How does a binder hold a surface that mixes exposed hydrophobic side chains with acidic loops and a few arginines? It has to cover the greasy parts without stranding polar groups or pressing like charges together. The target here is a ubiquitin-like protease family profile domain-containing protein from asterids, and the binder is a nanobody.

Target sequence: MADARVLDYKDTVLRSSDLDILRGPCYLNDQIIGFYFQYLASSFDCDDILLVPPSLSFWLTHTQDLDNQSVAPMDFCSKKVIIFSVNDNEDFGRGDDGSHWSLLVYDRSMNAFVHHDSMEGANNLHAVKLYEAVKPFVGRAAVASAKPKSSSSSAGNHNNNKKKEPAANNSMPSAASTAPPAFIESSSTPQQMNGYDCGLYVIAIARIICQRHTSNSKKKAENWFPALQKHVNASVELTLRDEVMKLIEDLRISD

Starting nanobody: QVKLEESGGGLVQAGGSLRLSCAASGRTSDVKGMGWFRQTPGKERELVAAIFWSFDFRHYADSVKGRFTISRDNAKSTVYLQMNSLKPEDTAVYYCAARRDGFRARYWGPGTQVTVSS

The two are predicted to dock like this:
């Protein structure tokens, strides 16, 4: 009774204690980040983007022996951008909560995972763990396994009649077409100034990625890196908590 | 508070089947997923199977893949564990667990004994 329900939003229930965390000054929790990911997914309404709930990102990081059956419902292979959160919590099923949040983004056009950490280096090992766990299911090899393509038929470069064919055929993929995704630790991620606002950088960066992917200039194949430099800075530490609080109140009133 | 109530445990011959049920009551809107853990004396609890509401994601321990199936009733906060081809090694106390936070089980049932005789 002391922890009143404030908002039911999609799969997330926010309570008074979650809002106390959002007011700060403290680390965000997975409820606030998960809420905001669901808000972004609804706002941009793009089937090409997957925002993975923080609880699933943690599970994927720490669950041994993932297989295609486990991940099939997420439909990774149909997505052009997949956004994961990374947390430094290492104790699956134990009592310790992590404190530091960062973002791991798979981009299909680059065939790479990009790690954005507002305290550069802090979550690198946790991000690599998540990358290793999920890369078999998102990269070009995973796409080839899920839907064999004929274009790699003669594969190899030798007797390639090139052209190609209508790419949608069902031939076996060539070894070159199945290169594993790269892992990139971004050296250009905006850096936080205080010790606890990493979660604000996570949601701000996720927002920029969604905005760029759905913008009118998408045809230029521009990535989001310059937009991060331009639009994400220490001002998020001053304003974004209030912005999210106002969002929650607006959604509560509309409810 | 979320209360978890397990049922369906018991004694069964090797090769047989059991179906465990776990009903959640109380503040069930907090629950984002449920699962089953098991424990033998002197060992830590180990994950058996989990299901998350998001994307209906399901996961199984290697030792039970192909033999156990987790499912839920979409209209209820109830999950089931269908256990087929049971082995003596499956003998344990089985605990239902539910998660509010993404990182760990938050609520636990009292447990139900499963005994597989050879």
């Amino acid at each position: 009774m002391a922890d009143a329900r404030v908002l039911d939003y999609k799969d997330t229930v926010l309570r008074s204690s979650d809002l106390d965390i959002l007011r700060g000054p403290c680390y965000l929790n997975d409820q606030i980040i998960g809420f905001y990911f669901q808000y972004l997914a609804s706002s941009f309404d793009c089937d090409d983007i997957l925002l993975v709930p923080p609880s699933l990102s943690f599970w994927l990081t720490h669950t041994q022996d993932l297989d295609n059956q486990s991940v099939a419902p997420m439909d990774f292979c149909s997505k052009k951008v997949i956004i994961f959160s990374v947390n430094d919590n290492e104790d699956f099923g134990r009592g310790d909560d992590g404190s530091h949040w960062s973002l791991l983004v798979y981009d299909r056009s680059m065939n790479a995972f990009v790690h954005h950490d507002s305290m550069e280096g802090a979550n690198n090992l946790h991000a690599v763990k998540l990358y290793e766990a999920v890369k078999p299911f998102v990269g070009r090899a995973a796409v080839a396994s899920a839907k064999p393509k004929s274009s790699s038929s003669s594969a190899g470069n030798h007797n390639n009649n090139k052209k190609k064919e209508p790419a949608a055929n069902n031939s076996m993929p060539s070894a070159a077409s199945t290169a594993p995704p790269a892992f990139i630790e971004s050296s250009s991620t905006p850096q936080q100034m205080n010790g606890y606002d990493c979660g604000l950088y996570v949601i701000a960066i996720a927002r920029i990625i969604c905005q760029r992917h759905t913008s009118n200039s998408k045809k230029k194949a521009e990535n989001w890196f310059p937009a991060l430099q331009k639009h994400v800075n220490a001002s998020v530490e001053l304003t974004l908590r209030d912005e999210v609080m106002k969002l929650i109140e607006d959604l509560r009133i509309s409810d | 508070q979320v209360k978890l109530e397990e049922s369906g445990g018991g004694l069964v011959q090797a090769g047989g089947s059991l179906r465990l049920s776990c009903a959640a009551s109380g503040r069930t809107s907090d629950v984002k997923g449920m699962g089953w853990f098991r424990q033998t004396p002197g060992k830590e609890r180990e994950l058996v199977a989990a299901i998350f509401w998001s994307f209906d994601f399901r996961h199984y321990a290697d030792s039970v893949k192909g033999r156990f199936t987790i499912s839920r009733d979409n209209a209820k906060s109830t999950v089931y564990l269908q256990m087929n081809s049971l082995k003596p090694e499956d003998t344990a106390v089985y605990y239902c667990a539910a998660r509010r936070d993404g990182f760990r089980a938050r609520y636990w049932g009292p447990g139900t004994q499963v005994t597989v005789s050879s």

Every structure here is a prediction, and every statement about binding comes from scoring those predicted interfaces, not from measurement. Residues are numbered sequentially along each chain, without an antibody numbering scheme. Replacements are always in the binder, and each design is built on and compared with the working design, the best so far.

## Design 1

What happens with S29->D in CDR1 and D101->S in CDR3?

The pair is predicted to strengthen binding and becomes the working design. Binder position 29 trades a hydrogen bond with target R5 for a salt bridge. Binder D101 only grazes target D30 and Q31, whereas serine hydrogen-bonds to that aspartate. Both replacements suit the local charge, so either could be responsible.

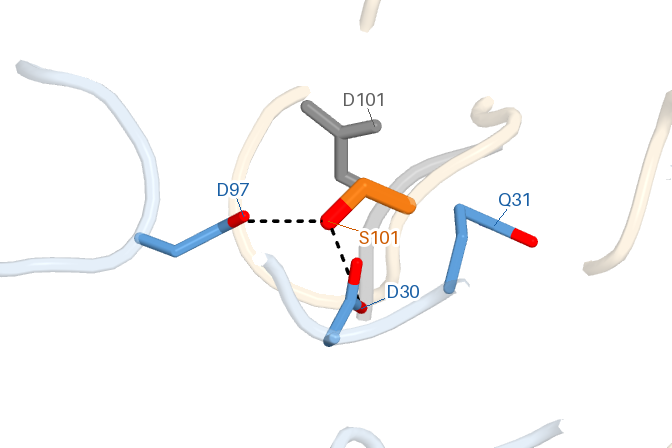
D101->S beside target D30, Q31 and D97, with the old side chain gray, the new one orange and target residues blue. In every panel, a dashed line is a polar contact in that particular model; only those that persist from model to model count as bonds in the text.

## Design 2

How do R99->N and S101->D, both in CDR3, fare?

Predicted affinity is lower, and neither is kept. Asparagine loses most of the packing that binder R99 has against target W59. The restored aspartate gives up serine's hydrogen bond and sits near target D30 and D97, where repulsion is likely.

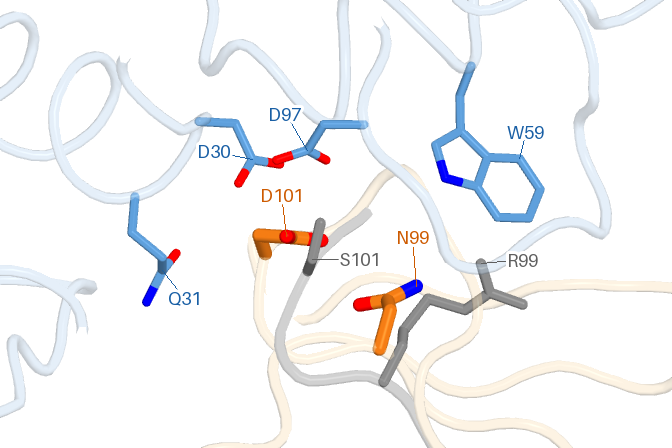
S101->D and R99->N with target D30, Q31, W59 and D97.

## Design 3

What if CDR3 takes R100->F, G102->A and F103->M together?

Predicted binding is about the same, so the working design stands. The pose shifts, and binder F100 and A102 settle against target W59. Meanwhile, binder R100's salt bridge to target D18 disappears, and M103 keeps none of phenylalanine's contacts, including those with target F58 and W101. Gains and losses may cancel.

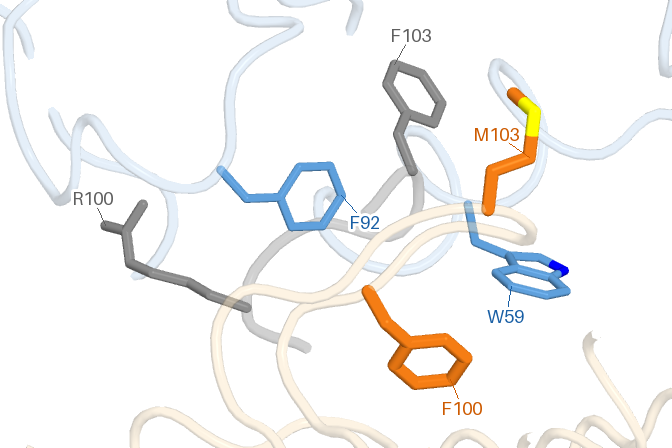
F103->M and R100->F with target W59 and F92, the old binder laid onto the new pose.

## Design 4

What follows from F57->H in CDR2 with F103->I in CDR3?

This is expected to be a much weaker binder and is discarded. No reliable pose emerges, so the new contacts are unknown. In the working design, binder F57 lies against target L56, W59, L60 and M74, a hydrophobic patch that probably suits polar histidine poorly. The simultaneous loss of binder F103 leaves the cause uncertain.

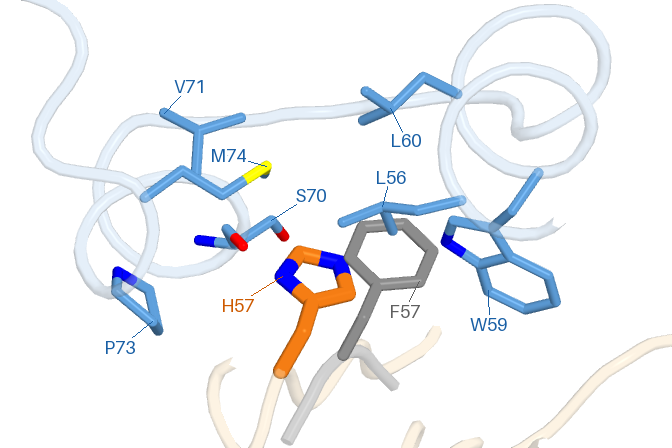
F57->H with target L56, W59, L60 and M74.

## Design 5

How does CDR3 respond to R99->M, G102->I and R106->F?

These are predicted to improve binding greatly, and all carry forward. Binder G102 offers only backbone hydrogen bonds, while isoleucine bonds through its backbone to target D30 and N89 and also packs against target S55, F58, N87 and W101. Binder M99 reaches target F92 as well as W59. Binder F106, replacing an arginine with no stable partner, rests on target F92 and G93 and makes a backbone hydrogen bond to G93. Added hydrophobic burial is a plausible reason, though no single replacement can claim it.

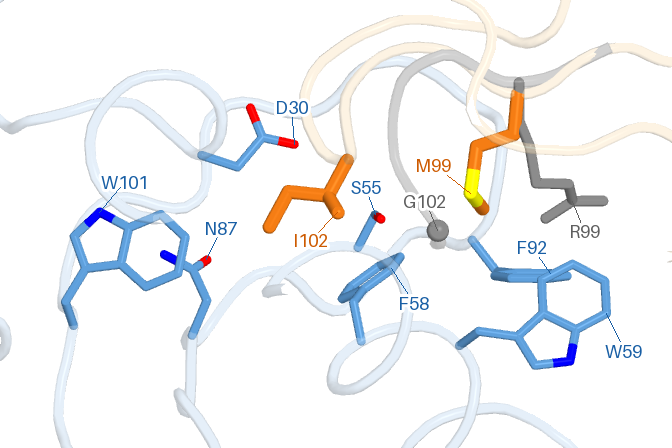
G102->I and R99->M with target F58, W59, F92 and W101, the old binder laid onto the new pose.

## Design 6

What comes of F52->V in CDR2 and R104->K in CDR3?

Predicted affinity hardly moves, and neither is adopted. Valine keeps contact with target W59 but loses L56, which binder S54 now touches, perhaps compensating. At binder position 104, both basic residues merely skim the target loop around G93 and G95.

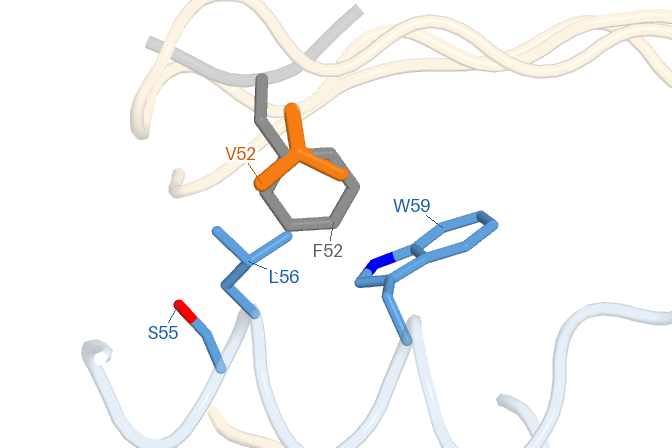
F52->V with target S55, L56 and W59.

## Design 7

What does F103->L do by itself in CDR3?

It leaves predicted binding essentially unchanged, and phenylalanine stays. Leucine keeps contact with target N29 and G98 but not D30, N87 or W101. With binder I102 already against those three, the ring appears dispensable.

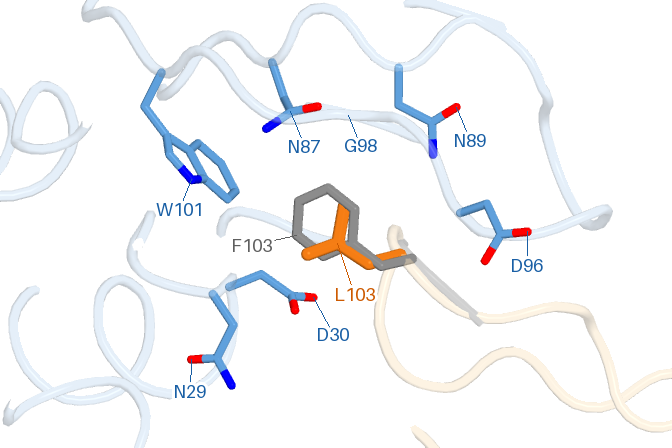
F103->L with target N29, D30, N87, G98 and W101.

## Design 8

And R100->T, also alone in CDR3?

The result is expected to be a stronger binder and becomes the working design. By now binder R100 only brushes target D30, and threonine has no steady partner. Elsewhere, binder D30 regains a salt bridge with target R15, while some packing is lost. Shedding a long, little-used cation may help, but the local contacts do not explain the gain.

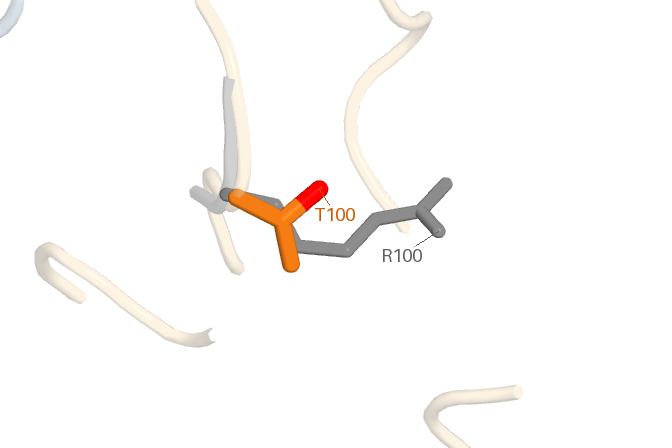
R100->T, with no target residue close enough to be drawn.

## Design 9

What is the effect of I102->K, A105->L and F106->M in CDR3?

Predicted affinity is far lower, and the set is dropped. Lysine forms a salt bridge with target D97 but loses isoleucine's packing and backbone hydrogen bonds. Binder L105 loses target R94, and M106 loses target F92 and G93. The new ion pair apparently cannot repay so much lost fit.

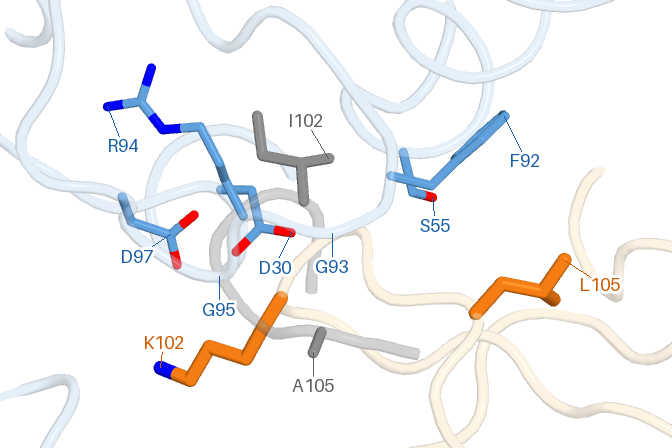
I102->K and A105->L with target D30, S55, R94 and D97.

## Design 10

How do D29->G in CDR1 and F106->Y in CDR3 compare?

Binding is predicted to stay level, so the working design remains. Tyrosine reproduces phenylalanine's contacts with target F92 and G93. Glycine gives up salt bridges to target R5 and R15, which suggests they are not essential, although new CDR2 contacts with target L56 and S70 could mask a cost.

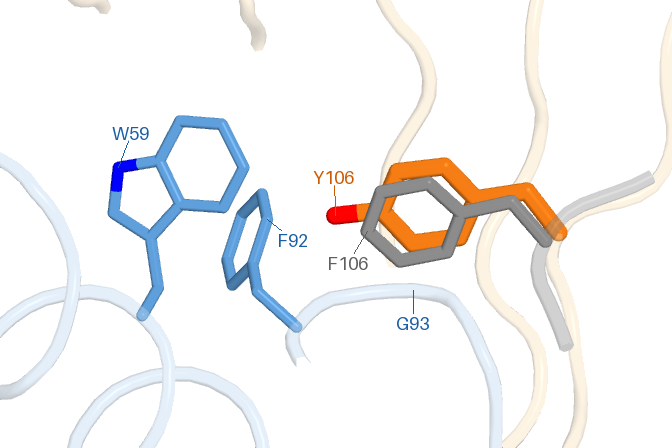
F106->Y with target W59, F92 and G93.

## Design 11

What happens when CDR1 takes D30->G and CDR3 takes A105->P?

They are predicted to strengthen binding, and both join the working design. Proline packs against target R94, as alanine does, and glycine forfeits a salt bridge with target R15. Elsewhere, binder T100 gains a backbone hydrogen bond to target Q31, and binder D29 packs against target R5. Proline may stiffen CDR3 in a useful shape, but its effect cannot be separated from glycine's.

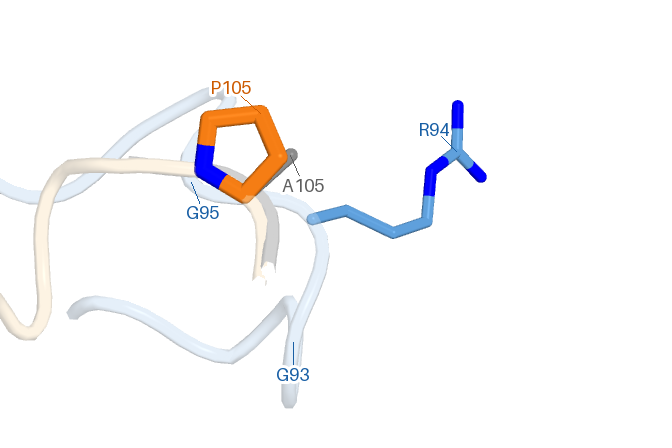
A105->P with target G93, R94 and G95.

## Design 12

What about D56->R in CDR2 with F103->D in CDR3?

This combination is predicted to impair binding and is set aside. Binder position 56 scarcely reaches target P73 with either residue. Aspartate at 103 loses the ring's packing and brings a negative charge close to target D30. Since leucine is tolerated here, charge seems a likelier problem than size.

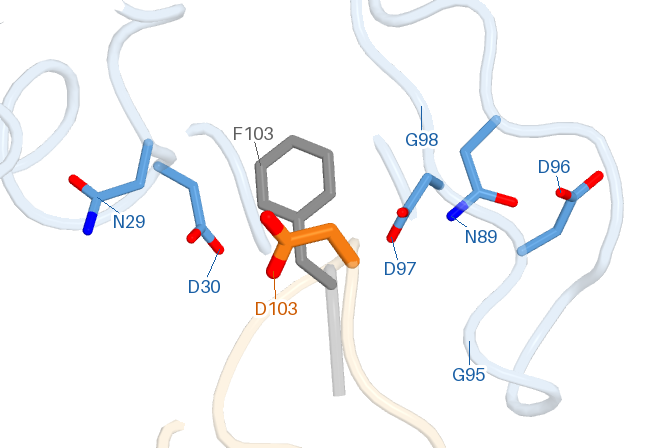
F103->D with target N29, D30, D96, D97 and G98.

## Design 13

How does CDR2 take A50->Y, F52->L and F55->W?

The design is expected to be a weaker binder and is not kept. Binder Y50 and L52 still touch target W59, and W55 adds target V52 and L56 to its contacts. However, binder K32 and position 52 lose target S55, and binder H59 loses its hydrogen bond to target W59. The bulkier rings may be displacing their neighbors.

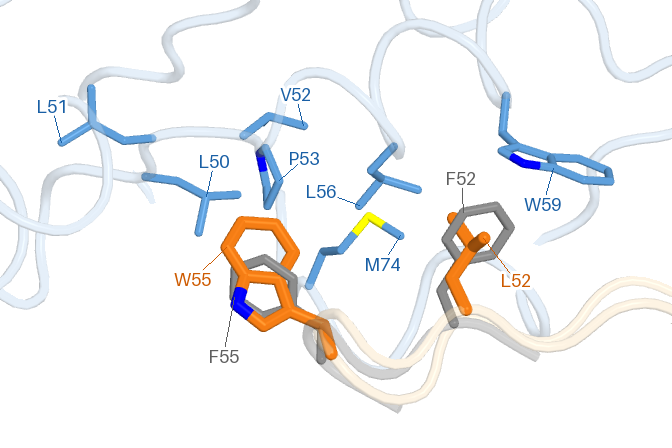
F55->W and F52->L with target L50, V52, P53, L56, W59 and M74.

## Design 14

What does one added methyl group, S101->T in CDR3, do?

It is predicted to weaken binding, so serine stays. Threonine preserves the hydrogen bond to target D30, but neighboring binder T100 loses its backbone bond to target Q31. The branched side chain may nudge the loop out of position.

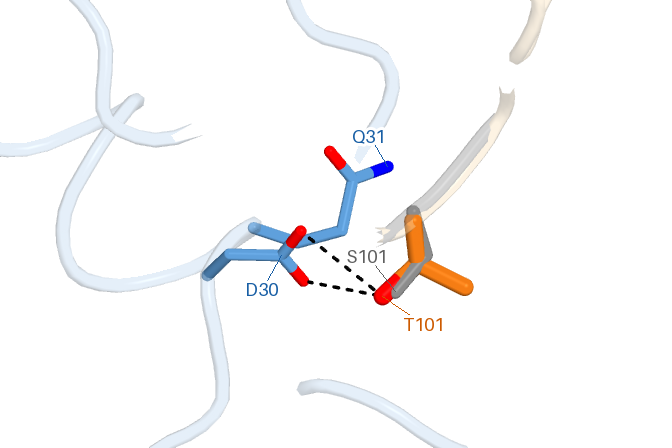
S101->T with target D30 and Q31.

## Design 15

What results from I102->N and P105->V in CDR3?

Predicted affinity falls sharply, and both are rejected. Asparagine keeps the backbone hydrogen bond to target D30 but loses the one to N89, along with packing on target F58, N87 and W101. Valine loses target R94. As in design 9, a polar residue at 102 arrives with a larger one at 105, so their costs remain entangled.

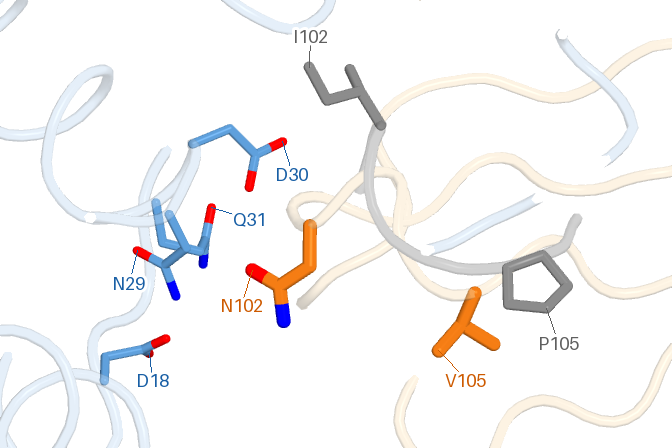
I102->N and P105->V with target D18, N29, D30 and Q31, the old binder laid onto the new pose.

## Design 16

How do D29->L and K32->S, both in CDR1, fare?

They are predicted to impair binding severely and are not retained. Leucine still touches target R5 but cannot form salt bridges with R5 and R15. Serine loses lysine's hydrogen bond to target Q31 and most of its contact with target S55. Glycine's tolerance at 29 in design 10 points toward binder K32, although leucine's bulk or the intervening loss of binder D30 could also matter.

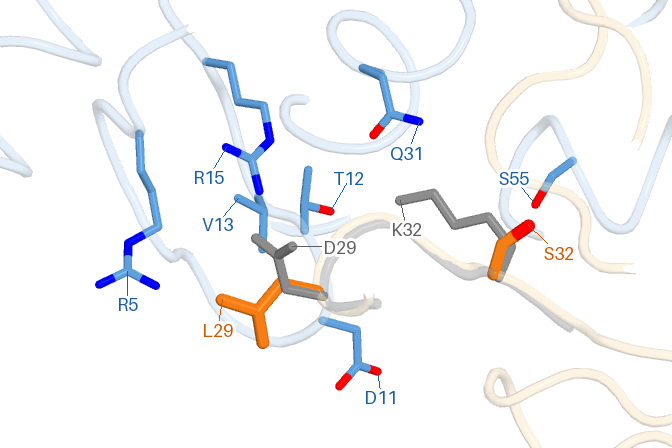
D29->L and K32->S with target R5, V13, R15, Q31 and S55.

## What this target wants

The best overall is design 11, with a confidently modelled interface and much higher predicted affinity than the start. It carries S29->D, D30->G, R99->M, R100->T, D101->S, G102->I, A105->P and R106->F.

Final nanobody: QVKLEESGGGLVQAGGSLRLSCAASGRTDGVKGMGWFRQTPGKERELVAAIFWSFDFRHYADSVKGRFTISRDNAKSTVYLQMNSLKPEDTAVYYCAAMTSIFRPFYWGPGTQVTVSS

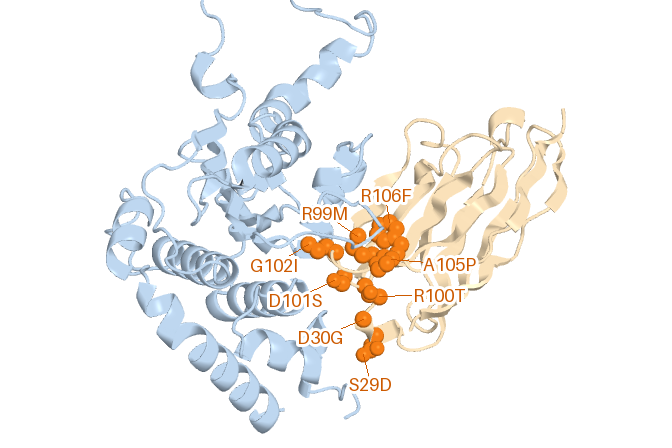
The final complex, with the target pale blue, the binder pale orange and side chains that differ from the start as orange spheres.

The predictions favor hydrophobic cover over the target's exposed nonpolar surface: binder F57, supported by F52 and F55, on the patch around target L56, W59 and M74; isoleucine at 102 against target F58 and W101; and an aromatic residue at 106 against target F92. Binder position 103 accepts phenylalanine or leucine, and compact proline suits 105.

Among the polar contacts, they favor a small serine at binder position 101 for target D30, lysine at 32 for target Q31 and S55, and aspartate at 29 for target R5 and R15, though glycine can pass there. At binder position 100, threonine is preferred to arginine.

They disfavor acids at binder positions 101 and 103, polar residues at 57 and 102, branching at 101, and extra bulk at 50 and 55. Apart from threonine at 101, these warnings come from combined replacements, so they are firmer as a pattern than as rules for single residues.